# Side-chain replacements in an antibody Fv designed against a ParE-like toxin domain

Target, a bacterial ParE-like toxin domain-containing protein: MRHFASPSYWECYERLPENIRNIANKNFKLLKTNPSLPSLHLKKVKRYYSVRIGMKYRALGIGIKEGILWFWIGTHSEYDKIISQIG

Starting Fv: VH: EVQLVESGGGLVQPGGSLRLSCVASGFTFSSYSMNWVRQAPGKGLEWLSYIYRSGSNKYYADSVKGRFTISRDNAKNSMYLQMNSLRAEDTAVYYCVRVRTPIINALITVVFESWGQGTLVTVSS VL: DIVMTQSPLSLPVTPGEPASISCRSSQSLVQLGVNKLDWYLQKPGQSPQLLIYLATIRASGVPDRFSGSGSGTDFTLKISRVEAEDVGVYYCMQSLLGLTFGQGTRLEIK

Modelled complex:
């Protein structure tokens, strides 16, 4: 499973606190090497994927031909709003 | 008014190096991601490199990865492109581009809203 | 990489008549209901300028005669009545996976 990050993901990332950016970097590295690790909480809803970034943050990905394209990272409350729109 | 002014273009031999500059005015430079896009004579547009607001995250097109380095100095409202190991196919007008990031359906999107006038680089023996 | 294919590559048009330019991507550009597809116009001797973003939204100052449509992999730019000032090269661009332009469509007055 290959993992990519879109320009949109990095625009979100640039808005995060430094400590959250550090956790995101670590978790993205773990996604590439050990995606089954329980602390990542990698899950799929239709063609969307999510992972945990610490306790208060989540990242979203979309399935593409080459693997998973991560396009968003933000707070858990923002994540819940986005997920409620996925029908 | 947003202005982006490229400079540093010129004639250079294959294998040579050149540094392009883009000086920005009319907006808070440190709040915007920036890009380089080029256009070979009589050809289409080619995206080259993306640098985020802080300057720490960068992307490159495969055609220039390893040879070109994007950087920025937010205190000087400037972005740079260091071009090494130049080839004839690098001959082009080079554009500085400011990104706008509209938020639609909770997505931050990426739009090339403002473009400079371009600076010509000619790589020829 | 996502390949962007434009047609036609050359489009001669009589002033006052409509024009239509197609852009096709090698994979879907939809993300959370948003199409990551933009249109740019490069007039002769000028830098490119944003025309339409996110498939359908006109940029500031762009006349109503320009409209964008389509979703997924197939997109269209339409000019309802071509004017002399519309001459130039039209490019589509995707921003989903990296950033890739189409080859361009040269619109000319016949």
């Amino acid at each position: 499973m290959r993992h990519f990050a879109s320009p949109s993901y990095w625009e979100c990332y640039e808005r995060l606190p430094e400590n959250i950016r550090n956790i995101a970097n670590k978790n993205f590295k773990l996604l590439k090497t050990n995606p089954s690790l329980p602390s990542l909480h990698l899950k799929k809803v239709k063609r969307y994927y999510s992972v945990r970034i610490g306790m208060k943050y989540r990242a979203l990905g979309i399935g593409i031909k080459e693997g998973i394209l991560w396009f968003w990272i933000g707070t858990h409350s923002e994540y819940d709003k986005i997920i409620s729109q996925i029908g | 008014e947003v202005q982006l002014v490229e400079s540093g273009g010129g004639l250079v031999q294959p294998g040579g190096s050149l540094r392009l500059s883009c000086v920005a005015s009319g907006f808070t430079f440190s709040s915007y991601s920036m890009n380089w896009v080029r256009q070979a004579p009589g050809k289409g547009l080619e995206w080259l490199s993306y640098i985020y607001r802080s300057g720490s995250n960068k992307y490159y097109a495969d055609s220039v990865k390893g040879r070109f380095t994007i950087s920025r100095d937010n205190a000087k409202n400037s972005m740079y492109l260091q071009m090494n190991s130049l080839r004839a196919e690098d001959t082009a007008v080079y554009y500085c581009v400011r990104v706008r990031t509209p938020i639609i359906n909770a997505l931050i999107t990426v739009v090339f809203e403002s473009w400079g006038q371009g600076t010509l680089v000619t790589v020829s023996s | 990489d996502i390949v962007m294919t434009q047609s036609p590559l050359s489009l001669p048009v009589t002033p006052g008549e409509p024009a239509s330019i197609s852009c096709r991507s090698s994979q879907s550009l939809v993300q959370l209901g948003v199409n990551k597809l933009d249109w740019y116009l490069q007039k002769p001797g000028q830098s490119p300028q944003l025309l339409i973003y996110l498939a359908t939204i006109r940029a500031s100052g762009v006349p109503d005669r320009f409209s964008g449509s389509g979703s997924g992999t197939d997109f269209t730019l339409k000019i309802s009545r071509v004017e002399a000032e519309d001459v130039g090269v039209y490019y589509c661009m995707q921003s989903l996976l990296g950033l890739t332009f189409g080859q361009g469509t040269r619109l000319e007055i016949k």

The modelled site comprised a target helix bearing P7, S8, W10, E11, E14 and R15, a largely hydrophobic strand surface including Y48, I62, L69 and F71, and a C-terminal helix bearing I82. Heavy-chain loops covered the first helix, and CDR-H3 reached across to F71 and I82. Light-chain loops lay mainly over the strands.

Residues are numbered sequentially along each chain, and those not marked heavy-chain or light-chain belong to the target. All structures and binding effects described here were computed, not measured. Each step began from the best design so far, called the parent.

Step 1. Light-chain L96F was predicted to boost binding. The leucine in CDR-L3 had rested against target L69, and the phenylalanine kept that contact while extending to I62 and I64. The larger ring probably covered this aliphatic patch more completely. The replacement was carried forward.

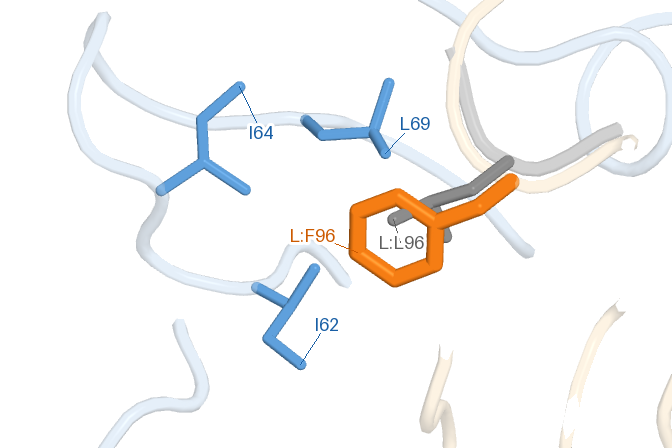
Light-chain L96F with target I62, I64 and L69, showing the old side chain in gray, the new one in orange and target residues in blue. Only one of the repeated predictions is pictured each time, with dashes for its possible hydrogen bonds; the text counts only contacts that most of the models share.

Step 2. With light-chain L32F, predicted binding was weaker. This CDR-L1 leucine had nestled among target Y48, F71, I82 and I86. Phenylalanine preserved the backbone hydrogen bond to Y48 but gave up packing against both aromatic residues, lying instead along I82, Q85 and I86. Nearby, heavy-chain L107 gained contact with W72 and heavy-chain A106 lost I82. The rigid ring seemed to fit less well than a branched aliphatic side chain, and the parent was kept.

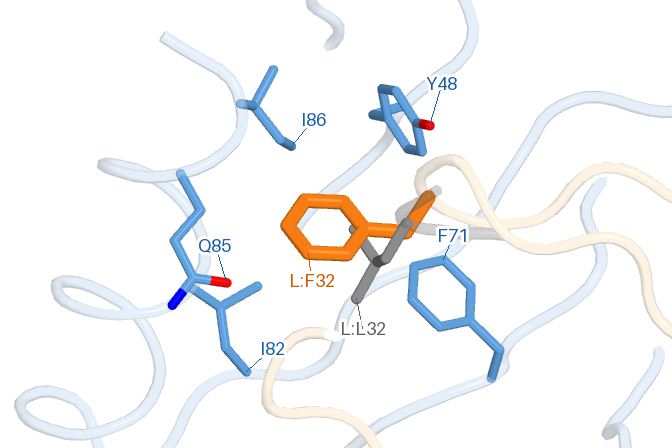
Light-chain L32F with target Y48, F71, I82, Q85 and I86.

Step 3. Heavy-chain N105R and A106G together were computed to be favorable. In CDR-H3, the asparagine had lacked a stable partner, whereas the arginine formed a backbone hydrogen bond with target Q85. The glycine only grazed I82, where the alanine had rested, and light-chain L32 also lost that contact, but heavy-chain L107 settled against W72 and I82. Heavy-chain Y52 gained a hydrogen bond to the P7 backbone. Glycine may have let the loop reseat, although neither replacement was tested alone. Both entered the parent.

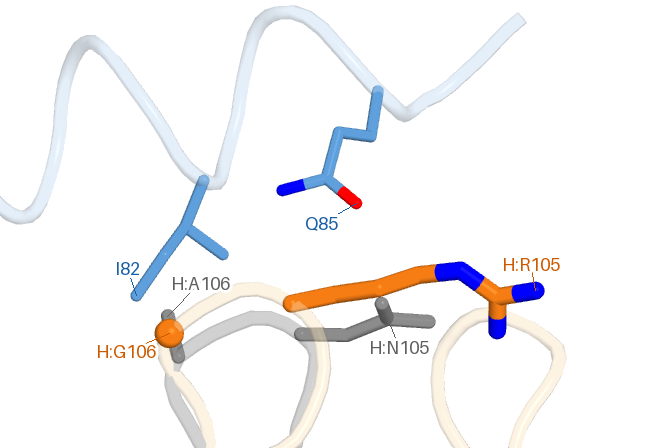
Heavy-chain N105R and A106G with target I82 and Q85.

Step 4. Heavy-chain Y52R with I108F ranked far lower than the parent. The CDR-H2 tyrosine had spanned target W10, E11 and E14 while bonding to the P7 backbone. Arginine made a salt bridge with E14 but relinquished P7 and E11. In CDR-H3, phenylalanine retained the isoleucine's packing without its backbone hydrogen bond to S8. Hydrogen bonds from heavy-chain S54 to E14 and light-chain K36 to S8 also disappeared. New charge pairing apparently could not repay the disruption, and the pair was discarded.

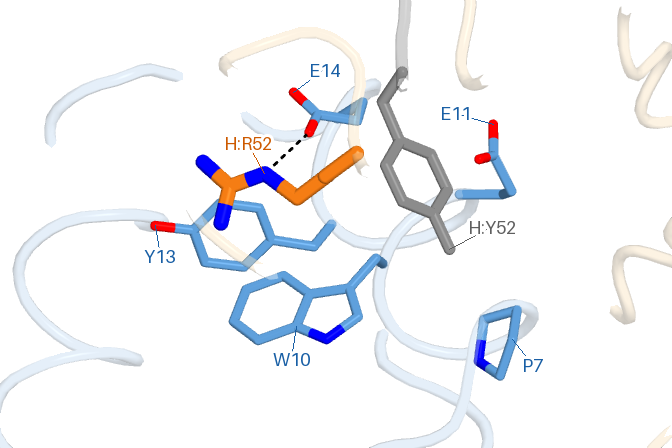
Heavy-chain Y52R with target P7, W10, E11, Y13 and E14.

Step 5. When heavy-chain Y59L was combined with light-chain L32F, the modelled interaction became much weaker. The new CDR-H2 leucine sat against target P7, which the tyrosine had only brushed. The phenylalanine reached additional hydrophobic residues, L60, I82 and I83, but lost the backbone hydrogen bond to Y48. Heavy-chain Y52 and S54 also lost their hydrogen bonds to P7 and E14, respectively. These polar losses plausibly outweighed the broader packing. Neither replacement was retained.

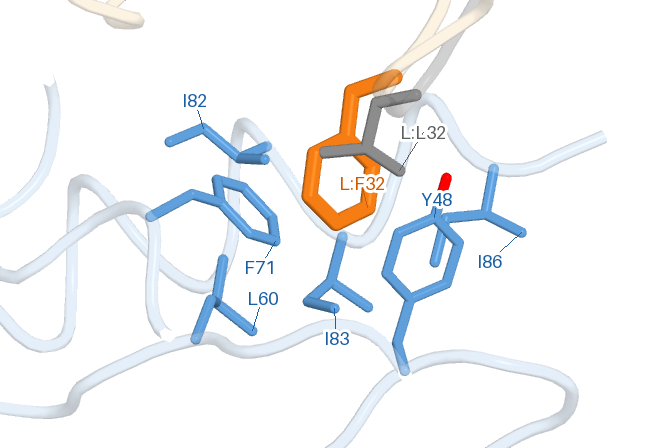
Light-chain L32F with target Y48, L60, F71, I82, I83 and I86.

Step 6. Heavy-chain Y50L plus light-chain Q27D and L99W was predicted to diminish binding. The tyrosine had touched target P7 and hydrogen-bonded to E11, and leucine, shorter and without a hydroxyl, did neither. The CDR-L1 glutamine had hydrogen-bonded to E66, an unsuitable partner for aspartate, which merely skimmed K65. Tryptophan maintained the existing contact with P7. Losing the bonds to the glutamates was a likely cost, though the individual effects were not separated. The parent stayed unchanged.

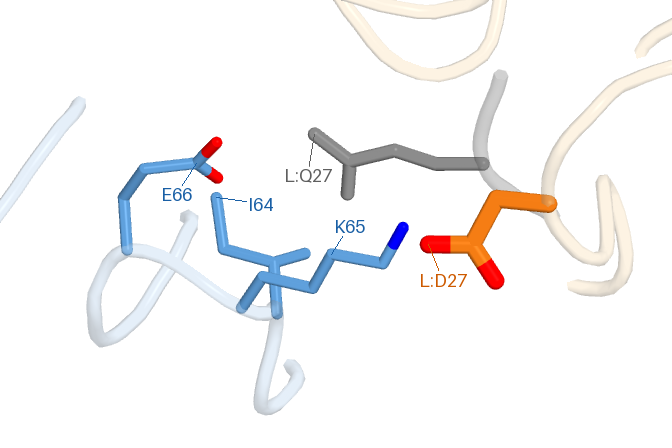
Light-chain Q27D with target I64, K65 and E66.

Step 7. Heavy-chain V110R and light-chain L32R were computed to be strongly unfavorable as a pair. In the parent, the valine lay against target P7 and the leucine against Y48, F71 and I86. The variant could not be placed reliably on the target, so its contacts could not explain the result. Long, charged side chains were presumably hard to accommodate at one or both of these nonpolar sites. The variant was dropped.

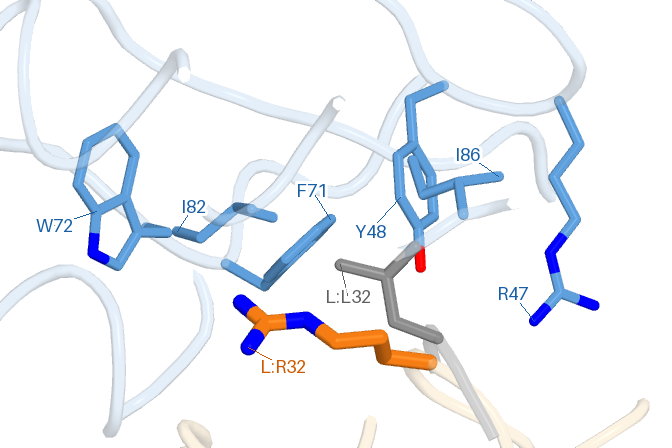
Light-chain L32R with target R47, Y48, F71, W72, I82 and I86.

Step 8. Light-chain I57T left predicted binding about the same. Neither isoleucine nor threonine at this CDR-L2 position made a lasting contact with the target, consistent with a change in polarity outside the interface mattering little. The replacement was not adopted.

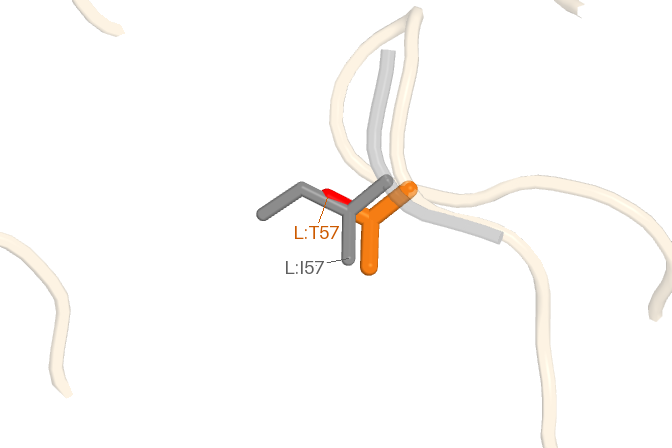
Light-chain I57T, with no target residue near enough to be drawn.

Step 9. After heavy-chain Y52S, R105I and G106D, predicted binding was much weaker. Serine hydrogen-bonded to target E14 but lacked the tyrosine's reach to P7, W10 and E11. Isoleucine lost the backbone hydrogen bond to Q85, while aspartate lay against K81 and I82. Heavy-chain W47 and Y50 picked up contact with W10, suggesting a rearrangement around the space left by the ring. Either altered loop could have contributed to the decline, and the parent was retained.

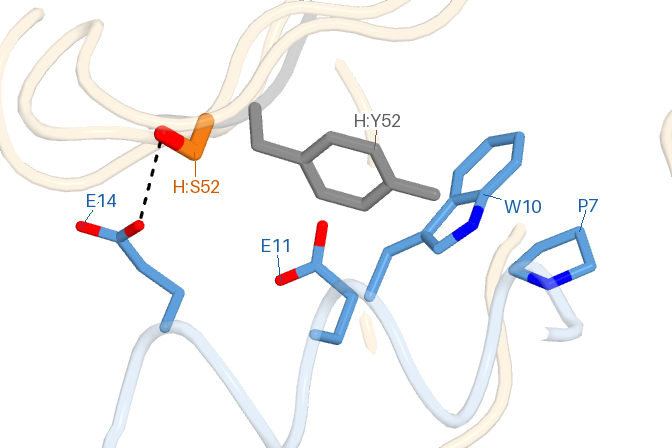
Heavy-chain Y52S with target P7, W10, E11 and E14.

Step 10. Heavy-chain Y59W was computed to be roughly neutral. Tryptophan made fuller contact with target P7 than the tyrosine had, and the contacts did not reveal why this brought no predicted gain. Tyrosine remained in the parent.

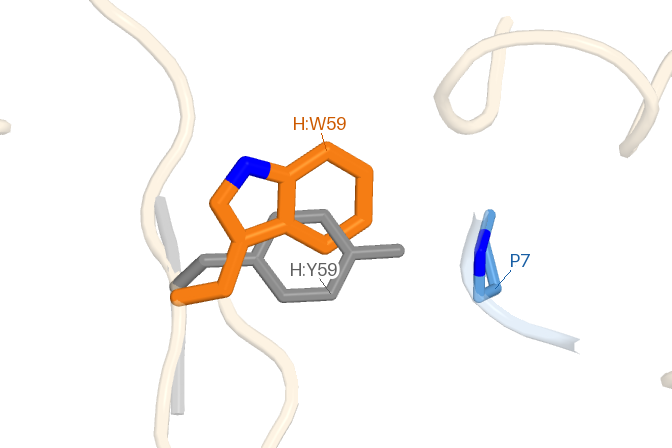
Heavy-chain Y59W with target P7.

Step 11. A variant carrying heavy-chain S33D and Y52G with light-chain L99Q ranked far lower. The CDR-H1 serine had hydrogen-bonded to target E11, whereas aspartate brought a negative charge close to both E11 and E14. Glycine left only a glancing contact with E14 in place of the tyrosine's broad coverage, and heavy-chain Y50 lost its bond to E11. The glutamine still touched P7. Charge repulsion and removal of the ring were both plausible causes, despite a new salt bridge from heavy-chain R53 to E11. None of the replacements was kept.

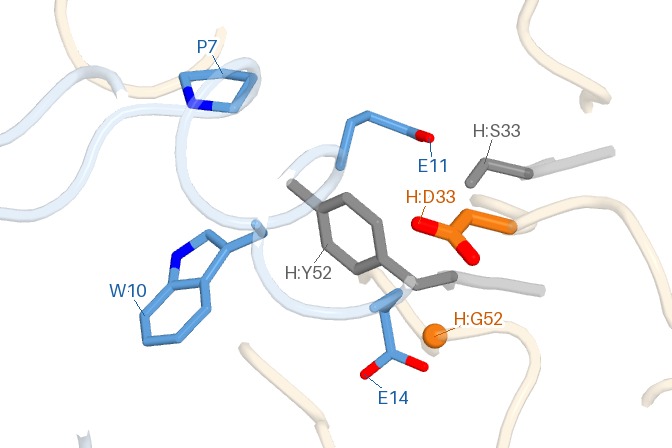
Heavy-chain Y52G and S33D with target P7, W10, E11 and E14.

Step 12. Heavy-chain S33E alone was predicted to diminish binding sharply. The serine's hydrogen bond to target E11 gave way to a carboxylate pressed against that same acidic residue. Heavy-chain Y52 also lost its hold on P7, W10 and E11. Taken with step 11, this suggested that an acid was poorly tolerated here, and the bulk of glutamate may also have displaced the tyrosine. The parent kept its serine.

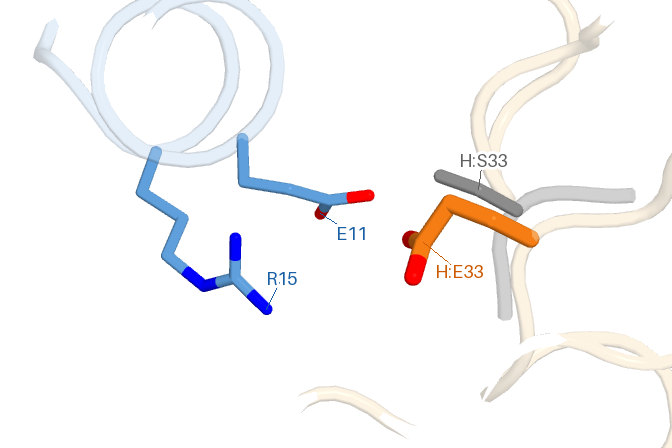
Heavy-chain S33E with target E11 and R15.

Step 13. Heavy-chain Y52K, G106E and T109I made the modelled interaction far weaker. Lysine, like arginine in step 4, formed a salt bridge with target E14 but surrendered the tyrosine's contacts with P7 and E11. The glutamate leaned on I82 while heavy-chain L107 lost contact with it. The isoleucine, like the threonine before it, scarcely reached S8. A positive charge again appeared a poor substitute for the tyrosine, although crowding in CDR-H3 may also have mattered. The set was rejected.

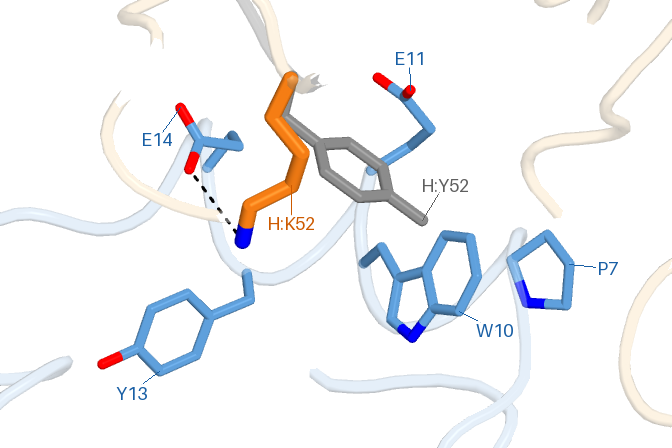
Heavy-chain Y52K with target P7, W10, E11, Y13 and E14.

Step 14. The combination of heavy-chain Y52L, T101Y and G106P was computed to be highly unfavorable. Leucine kept contact with target W10 and E14, but lost E11 and had no hydroxyl to offer the P7 backbone. The introduced tyrosine added a hydrogen bond to E11, which the threonine had simply rested against. Proline touched I82, while heavy-chain L107 withdrew from W72 and I82 and light-chain K36 lost its bond to S8. Much of the arrangement gained in step 3 was thus undone, which may account for the result. The parent was unchanged.

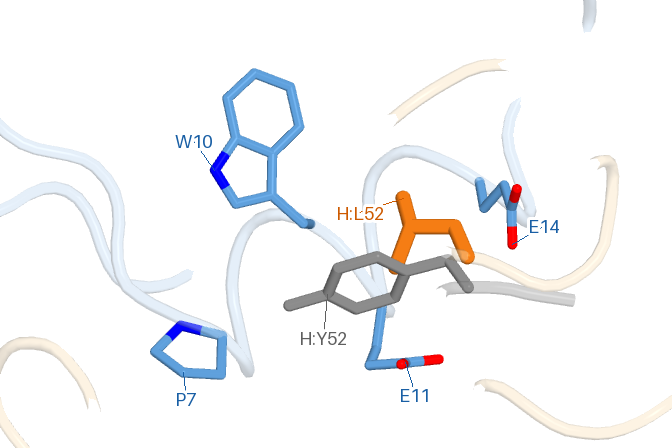
Heavy-chain Y52L with target P7, W10, E11 and E14.

Step 15. Light-chain G98L ranked about level with the parent. Both glycine and leucine made only marginal contact with target P7, so the added CDR-L3 side chain apparently found little surface to cover. It was not carried forward.

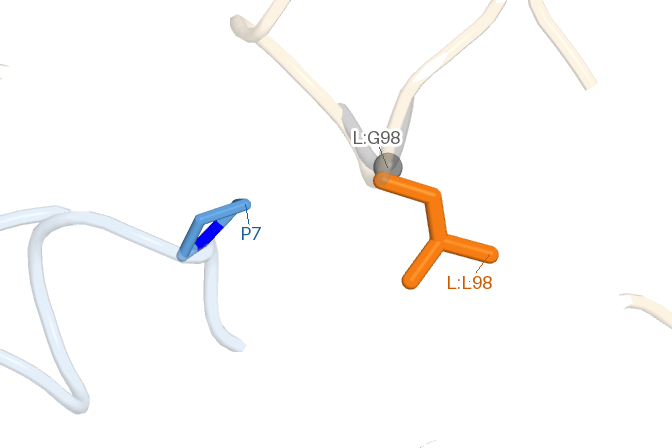
Light-chain G98L with target P7.

Step 16. With light-chain Q31V, L32I and L97N, predicted binding was stronger. Valine took over the glutamine's contact with target F71. Isoleucine preserved the leucine's backbone hydrogen bond to Y48 and its fit against Y48, F71 and I86. Asparagine kept contact with L69 but lost F4, and heavy-chain R105 gained a further hydrogen bond to Q85. Compact nonpolar side chains may have suited the surface around F71, but the contacts changed too little to explain the gain clearly, and no single replacement could be credited. All three were kept.

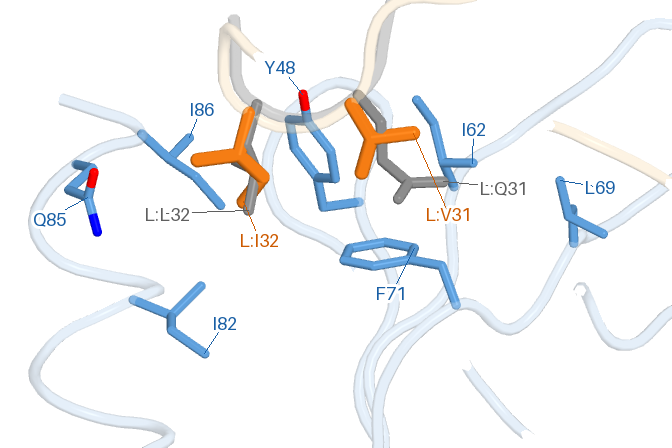
Light-chain L32I and Q31V with target Y48, I62, L69, F71, I82, Q85 and I86.

The design from step 16 was the best overall. It ranked far higher than the starting Fv, and its interface was predicted with confidence. It carried heavy-chain N105R and A106G with light-chain Q31V, L32I, L96F and L97N.

Final Fv: VH: EVQLVESGGGLVQPGGSLRLSCVASGFTFSSYSMNWVRQAPGKGLEWLSYIYRSGSNKYYADSVKGRFTISRDNAKNSMYLQMNSLRAEDTAVYYCVRVRTPIIRGLITVVFESWGQGTLVTVSS VL: DIVMTQSPLSLPVTPGEPASISCRSSQSLVVIGVNKLDWYLQKPGQSPQLLIYLATIRASGVPDRFSGSGSGTDFTLKISRVEAEDVGVYYCMQSFNGLTFGQGTRLEIK

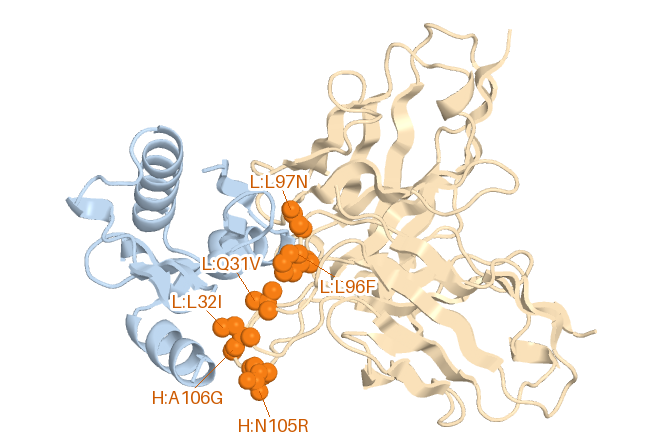
The whole final complex, with the target in pale blue, the Fv in pale orange and side chains that differ from the start as orange spheres.

Along the target's first helix, the predictions favored neutral hydrogen-bond donors: heavy-chain S33 and Y50 facing E11, heavy-chain S54 facing E14, and heavy-chain Y52 spanning W10, E11 and E14 while bonding to the P7 backbone. Every variant lacking that last tyrosine ranked far lower, although each also carried other replacements. Heavy-chain I108 and V110 supplied aliphatic packing on the same helix, and light-chain K36 and Q27 hydrogen-bonded to S8 and the loop residue E66, respectively.

Over the strands and C-terminal helix, the predictions favored hydrophobic side chains of matching shape. Light-chain F96, against I62, I64 and L69, gave the only gain traced to a single replacement. Branched aliphatic residues at light-chain positions 31 and 32 suited the surface around Y48 and F71, and heavy-chain R105 and G106 were favored as a pair, with the arginine at Q85 and heavy-chain L107 against F71, W72 and I82. The predictions argued most directly against an acid at heavy-chain position 33 and phenylalanine at light-chain position 32. In combined replacements, they also disfavored arginine at nonpolar contacts and the exchange of established hydrogen bonds for salt bridges or extra packing.